Reshaping a nanobody against a DsrE/DsrF/DsrH-like protein

The target was a DsrE/DsrF/DsrH-like protein from Micrococcales. Its site spanned helices, strands and loops, mixing hydrophobic side chains with charged ones and exposed backbone.

Target sequence: MSDLKIAVVILETLENNNARVYRGLKTALEFKAAGDDVIVMFDGSGVETLAKIADAGHPMNGLISALGDTIIGACEFCAKSHKVFEPIRDGGFPLLSDNGGEASVRKLVVDGYQIMNF

Starting nanobody: QVQLQESGGGLVQPGGSLRLSCAASGFTLSVRNMSWVRQAPGEGREWVSDIRAFTGRTFYADSVKGRFTIARDNVKNTLYLLMDSLKSDDTAVYYCARSFRGNAEDGKPTYQHWGQGTQVTVSS

Co-folded model of the target and the binder:
Amino acid sequence: MSDLKIAVVILETLENNNARVYRGLKTALEFKAAGDDVIVMFDGSGVETLAKIADAGHPMNGLISALGDTIIGACEFCAKSHKVFEPIRDGGFPLLSDNGGEASVRKLVVDGYQIMNF
Amino acid sequence: QVQLQESGGGLVQPGGSLRLSCAASGFTLSVRNMSWVRQAPGEGREWVSDIRAFTGRTFYADSVKGRFTIARDNVKNTLYLLMDSLKSDDTAVYYCARSFRGNAEDGKPTYQHWGQGTQVTVSS
């Protein structure tokens, strides 16, 4: 069975569509459990999702723990504009800025990742 | 599956040089924060160096700054530690690791995937 390269990009907030966020995180876990090269990135409004669920008291925090180091971080520009820069930084998650202050999705495609947006 | 395999250790005299390699499989090095960590006999683990995902920005512990260089080869999916001007205090097992949530300088390092390590011994 070949190793797939999948980037799960979380763009949605819990408030707007909790189920879509959940599906994205669970999809990443499916690829991880299969041994595939999967990463999770929080982008756009989805940076707010990371800020909330990274808290140990949040019901979805177990998904953060299960994903572990497949979570590569969050868009820095987005984290600042959505006013969640400090909780993400203080939580120890990388803030990605290699595209003019934003996370580069193109870099992921160049590296061979199939992108799945949630 | 994630695998990390260190190599390149050995016995070297003080002032000598070594290059450690860490072959990675099951994931892409360039999209991960990677670290070298060492453990001397009877000691805890000591962070040595980081290379950041994407940008490739590098960071070093004060004890090795100016003597060690971390690098990565994205084509070979291999992490390197070039060690120059080795001292007896550098004697340790060296591990490459995938970082999660911070690094030693931020006070919150978590390493969920490790290699088996490679022994570096510096003695006269």

Every structure and binding effect here was computed rather than measured. Numbering is sequential along each chain, not an antibody scheme. Replacements were always in the nanobody, whose binding loops are CDR1, CDR2 and CDR3.

The first mutant was R32→H + F100→W. In CDR1, R32 formed a salt bridge with target D37; in CDR3, F100 lay against target G68, D69 and F93. With both applied, predicted binding was greatly enhanced, and this became the best design so far. H32 lost the salt bridge but kept a hydrogen bond to the D69 backbone, while W100 additionally reached target I64 and I71. The larger ring probably covered this hydrophobic patch better, though neither replacement was tested alone.

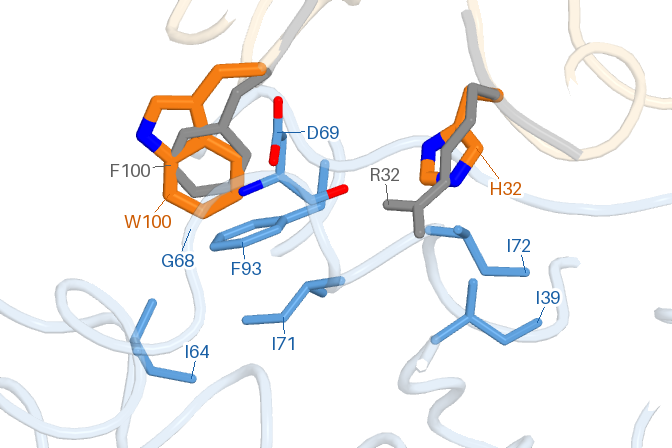
R32→H + F100→W near target I64, D69, I71 and F93, with old side chains gray, new ones orange and target residues blue. Dashes in these pictures mark polar contacts in a single prediction; the text goes by what most predictions agree on, which may be fewer bonds.

Next, W100→F + R101→Y changed that tryptophan and its neighbor, which hydrogen-bonded to the target's G91 backbone and touched G92 and F93. The result was a steep decline in predicted binding. F100 fell short of I64, and Y101 kept only G92, so both may have contributed.

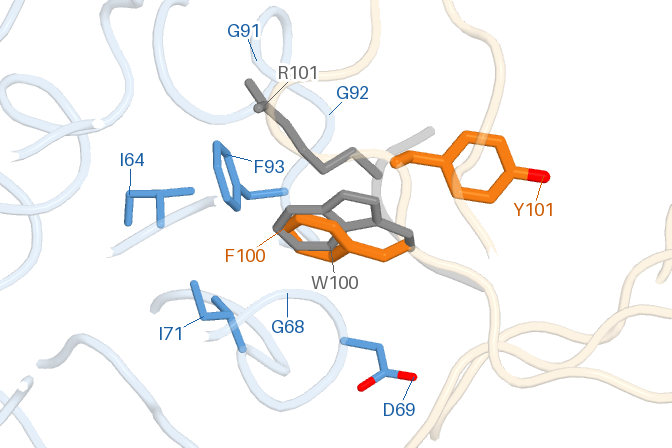
W100→F + R101→Y beside target I64, G91, G92 and F93.

F54→N + W100→Y paired another change at the tryptophan with one in CDR2, where F54 rested against target I72, L96, D98, K107 and L108. This made the modelled binder far inferior to the best design so far. It could not be placed reliably, perhaps because both positions lost hydrophobic surface.

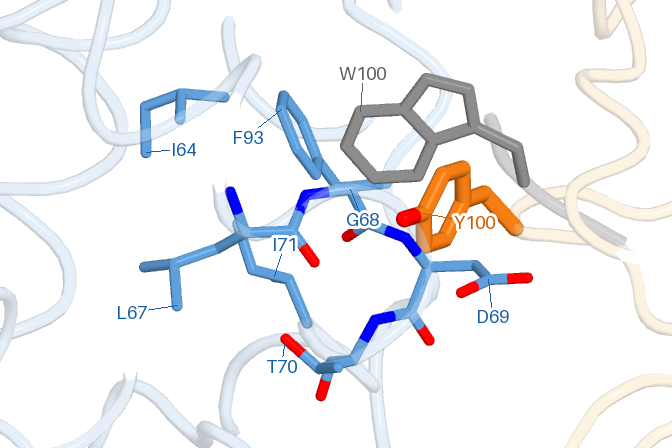
W100→Y, overlaid on the earlier pose, near target I64, I71 and F93.

In F27→H + R98→Y, CDR1's F27 had only grazed target D37, while CDR3's R98 formed a salt bridge with target D69. Computed binding strength was much lower. No dependable arrangement emerged, but losing the charge pair was a plausible cause.

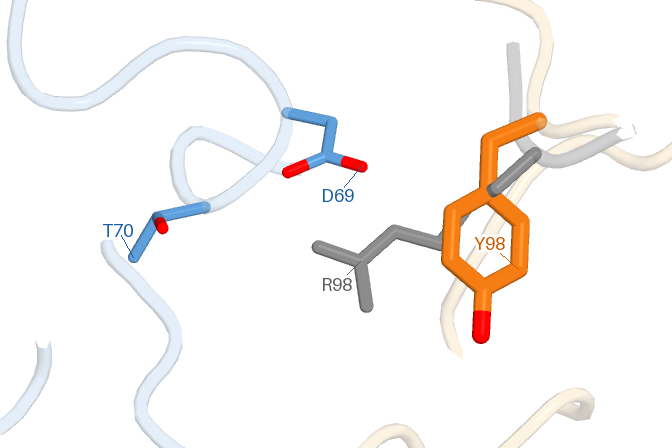
R98→Y beside target D69 and T70.

T28→K + R101→L replaced the arginine at target G91 and a CDR1 threonine that hydrogen-bonded to target K5, D37 and Y113. With these applied, expected binding was sharply reduced. The complex was too uncertain to read, though lysine seems ill suited beside K5, and a leucine side chain cannot hydrogen-bond.

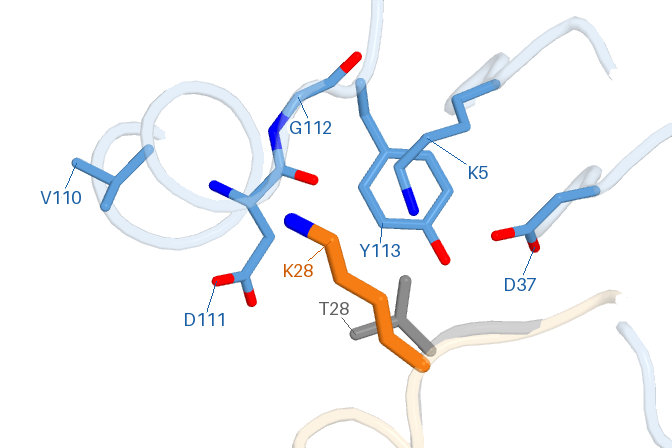
T28→K, overlaid on the earlier pose, near target K5, D37 and Y113.

H113→K altered a CDR3 histidine that hydrogen-bonded to target D69. Introducing it brought a decline in predicted binding. Lysine only brushed D69, and a backbone bond between nanobody Q1 and target G35 disappeared. A positive charge was apparently no substitute for a well-placed hydrogen bond.

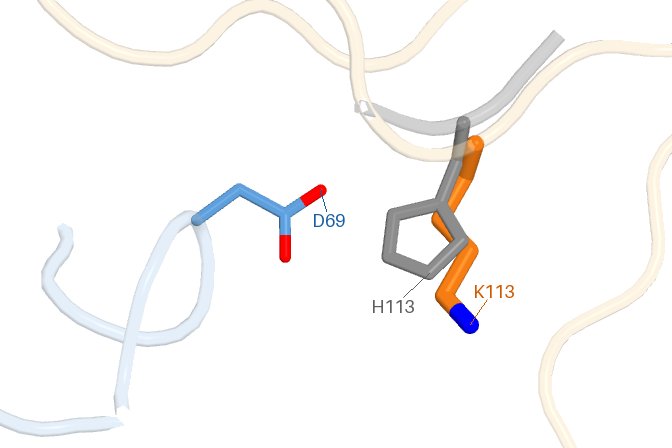
H113→K beside target D69.

F27→Y + S99→T enlarged residues that only skimmed target D37 and D69, respectively. The modelled binder was inferior to the best design so far. Both contacts stayed marginal, but nanobody W100 traded target I71 and F93 for S65 and a hydrogen bond to the G68 backbone. That suggested an indirect cost through poorer hydrophobic packing.

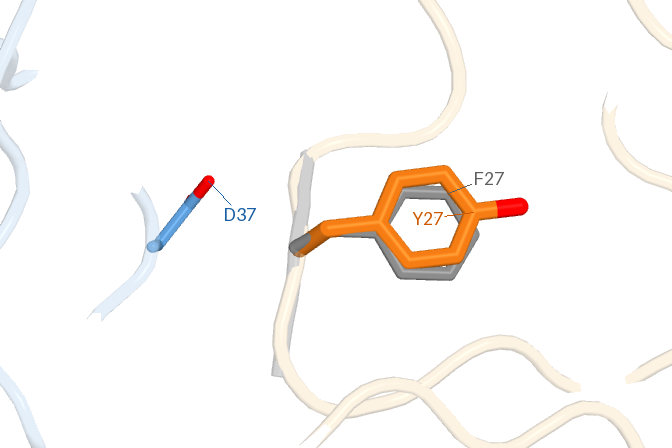
F27→Y beside target D37.

H32→R + A104→G restored arginine where histidine bonded to the target's D69 backbone, and trimmed a CDR3 residue with no lasting contact. Predicted binding strength was lower. R32 reached target I72 and the backbones of V38 and D69, while nanobody T28 lost contact with target D111. These changes did not clearly explain the drop.

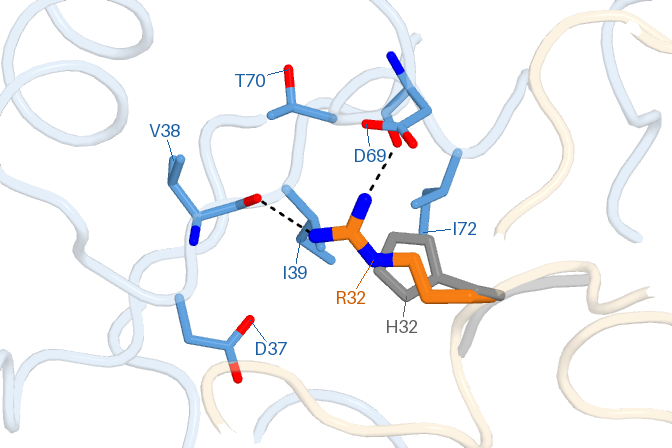
H32→R near target D37, V38, D69 and I72.

T28→W + F54→K replaced the threonine bonded to target K5, D37 and Y113, and the ring lying against target L96 and L108. With both in place, computed binding was greatly reduced, and the nanobody found no trustworthy position. Bulk in a polar cluster and charge on a hydrophobic patch could each have been responsible.

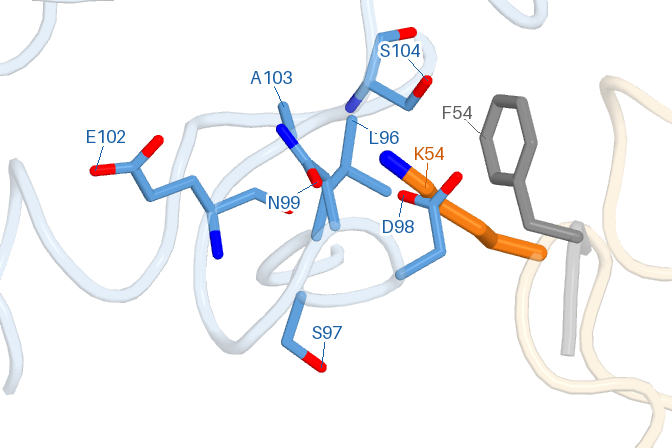
F54→K, overlaid on the earlier pose, near target L96, D98 and S104.

W100→Y + Q112→K changed two CDR3 residues that touched target G68 and D69, with Q112 also bonding to the D69 backbone. What followed was a large decline in predicted binding. Without a reliable complex, a smaller ring and a missing amide were only possible explanations.

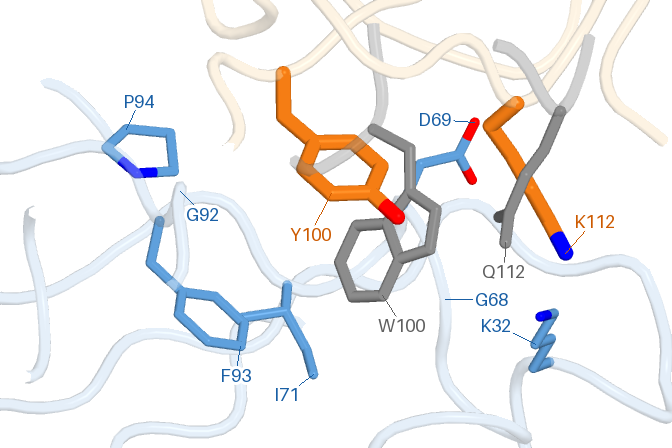
W100→Y + Q112→K, overlaid on the earlier pose, near target G68, D69, I71 and F93.

A53→G removed a CDR2 methyl group with no steady target contact. It made the predicted binder superior to the best design so far and was carried forward. G53 itself only grazed target K107, but nanobody S30 gained a backbone hydrogen bond to K107, H32 met target I72, and F54 reached target M41. Glycine may have let the loops settle closer, outweighing the lost contacts of nanobody Q1 with G35 and T28 with D111.

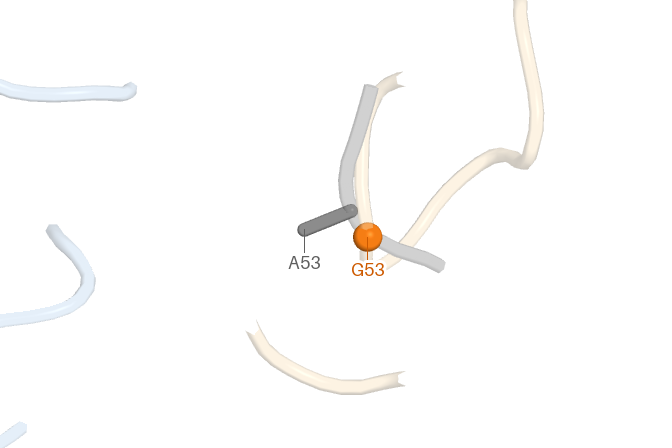
A53→G, with no target residue close enough to draw.

W100→L put a branched side chain where the ring spanned target I64, G68, D69, I71 and F93. Modelled binding strength was far lower. Leucine retained only D69, and nanobody R101 also lost F93. Hydrophobicity alone seemed insufficient without tryptophan's broad, flat surface.

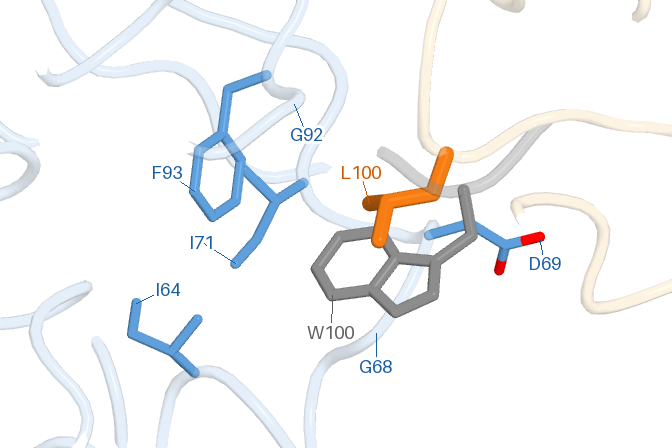
W100→L near target I64, D69, I71 and F93.

In T55→G + G102→F, CDR2's T55 had touched target D98, and CDR3's G102 shared a backbone hydrogen bond with target G92. With the pair applied, predicted binding was enhanced, and both were kept. F102 preserved that bond and laid its ring against target G92 and P94. G55 largely let go of D98, while nanobody G53 bonded to target K107, V31 met target D111, and H32 eased off I72. Added packing, a more flexible CDR2, or both could explain the gain.

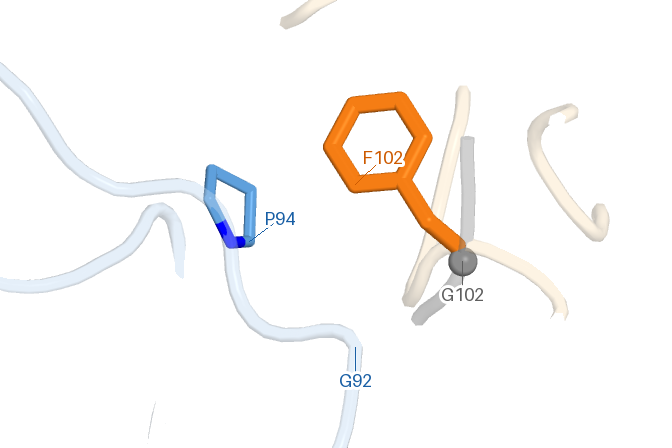
G102→F beside target G92 and P94.

F54→H + R101→M changed the ring whose contacts now included target M41, and the arginine bonded to target G91. Introducing them gave a steep fall in computed binding. H54 lost M41, I72 and L108, while M101 stayed against G92 and F93 without the hydrogen bond. Nanobody G53 and F102 also lost K107 and P94, respectively. Weaker packing and lost bonds probably both mattered.

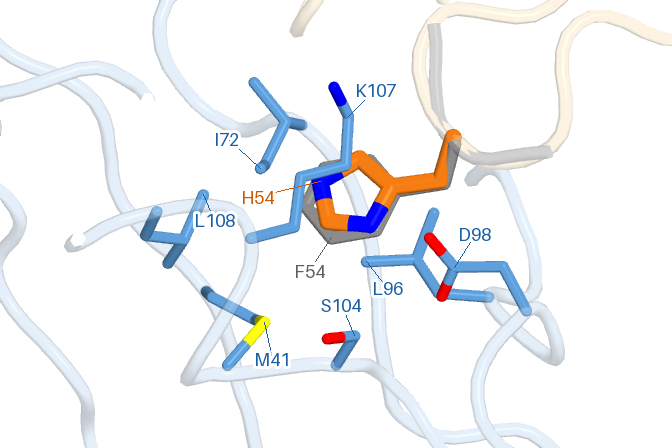
F54→H near target M41, I72, L96 and L108.

H32→K replaced a histidine by now in only faint contact with target I39, D69 and I72. The predicted binder was inferior to the best design so far. Lysine bonded to the D69 backbone and touched I72, so the contacts offered no explanation.

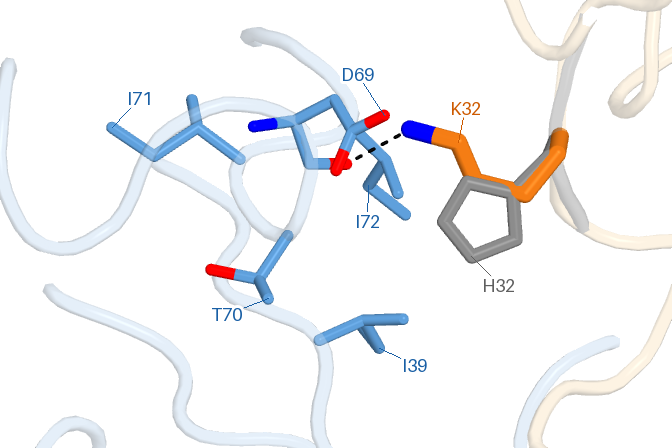
H32→K near target I39, D69 and I72.

Q112→L removed the amide that lay along target G68 and D69 and bonded to the latter's backbone. Expected binding strength was much lower. Leucine scarcely reached D69, and nanobody R101 lost target F93. The glutamine's hydrogen bond likely helped hold CDR3 in position.

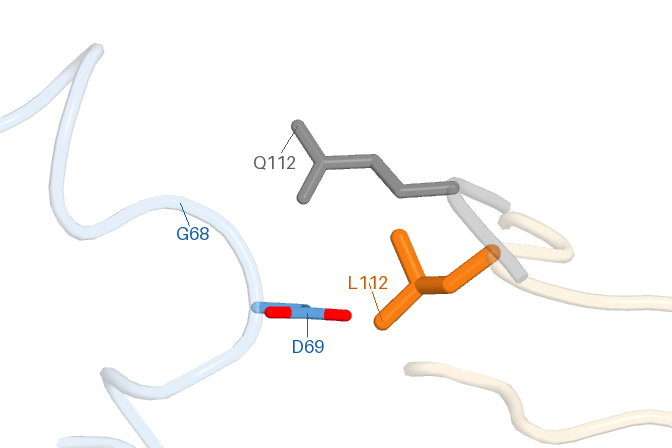
Q112→L beside target G68 and D69.

S30→N + R98→Y changed a CDR1 serine bonded to target K107 and D111, and the arginine paired with target D69. With both applied, modelled binding was heavily reduced. The nanobody shifted, neither new residue held a contact, and its Q112 came away from G68 and D69. The original polar contacts may have set its orientation.

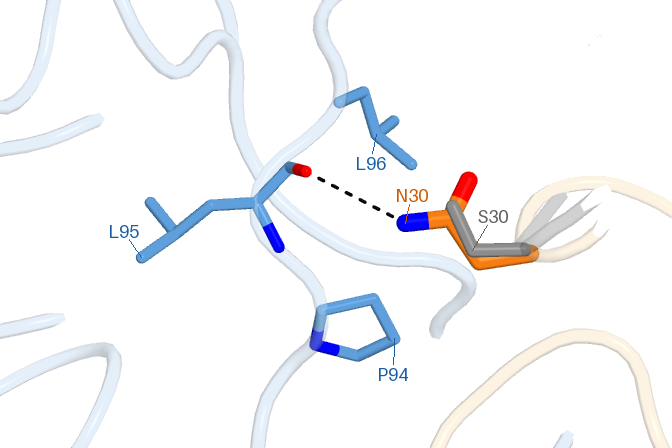
S30→N, with the old binder overlaid on the new pose, near target P94, L95 and L96.

G53→P + R101→Y replaced the glycine whose backbone bonded to target K107 and the arginine bonded to target G91. The result was a large decline in predicted binding. Both bonds vanished, as did nanobody S30's bond to K107, and Y101 touched only G92. Framework R72 now sat near the like-charged K107. Proline's rigidity may have distorted CDR2, compounding the loss of arginine.

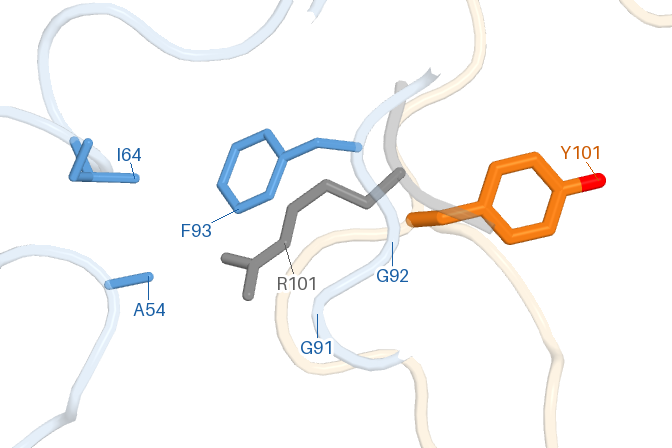
R101→Y near target G91, G92 and F93.

The best design overall carried R32→H + A53→G + T55→G + F100→W + G102→F. It was predicted to bind far better than the start, with a confidently modelled interface.

Final nanobody: QVQLQESGGGLVQPGGSLRLSCAASGFTLSVHNMSWVRQAPGEGREWVSDIRGFGGRTFYADSVKGRFTIARDNVKNTLYLLMDSLKSDDTAVYYCARSWRFNAEDGKPTYQHWGQGTQVTVSS

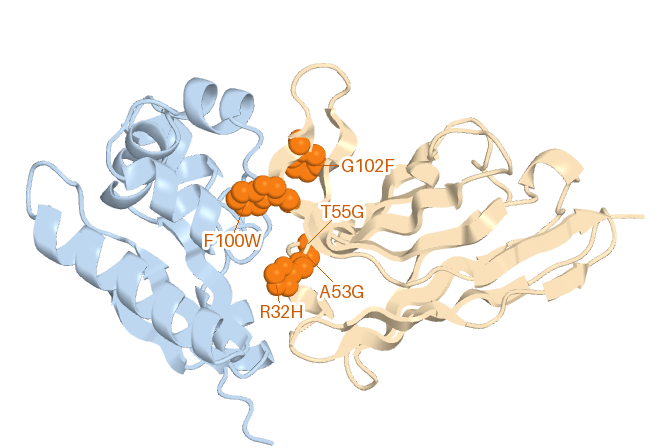
The final complex, with the target pale blue, the nanobody pale orange and side chains that differ from the start as orange spheres.

For this target, the predictions favored aromatic side chains on the hydrophobic patches: nanobody W100 against I64, I71 and F93, and F54 against M41, I72, L96 and L108. They also favored glycine at 53 and, as a pair, glycine at 55 with phenylalanine at 102. Around these, they favored keeping the nanobody's polar contacts: T28 with K5, D37 and Y113, S30 with K107 and D111, R101 with the G91 backbone, and R98, Q112 and H113 with D69.

The clearest things to avoid were leucine at nanobody positions 100 or 112 and lysine at 32 or 113. Replacing T28, S30, F54, R98 or R101 also went with much weaker predicted binding, although always alongside a second replacement.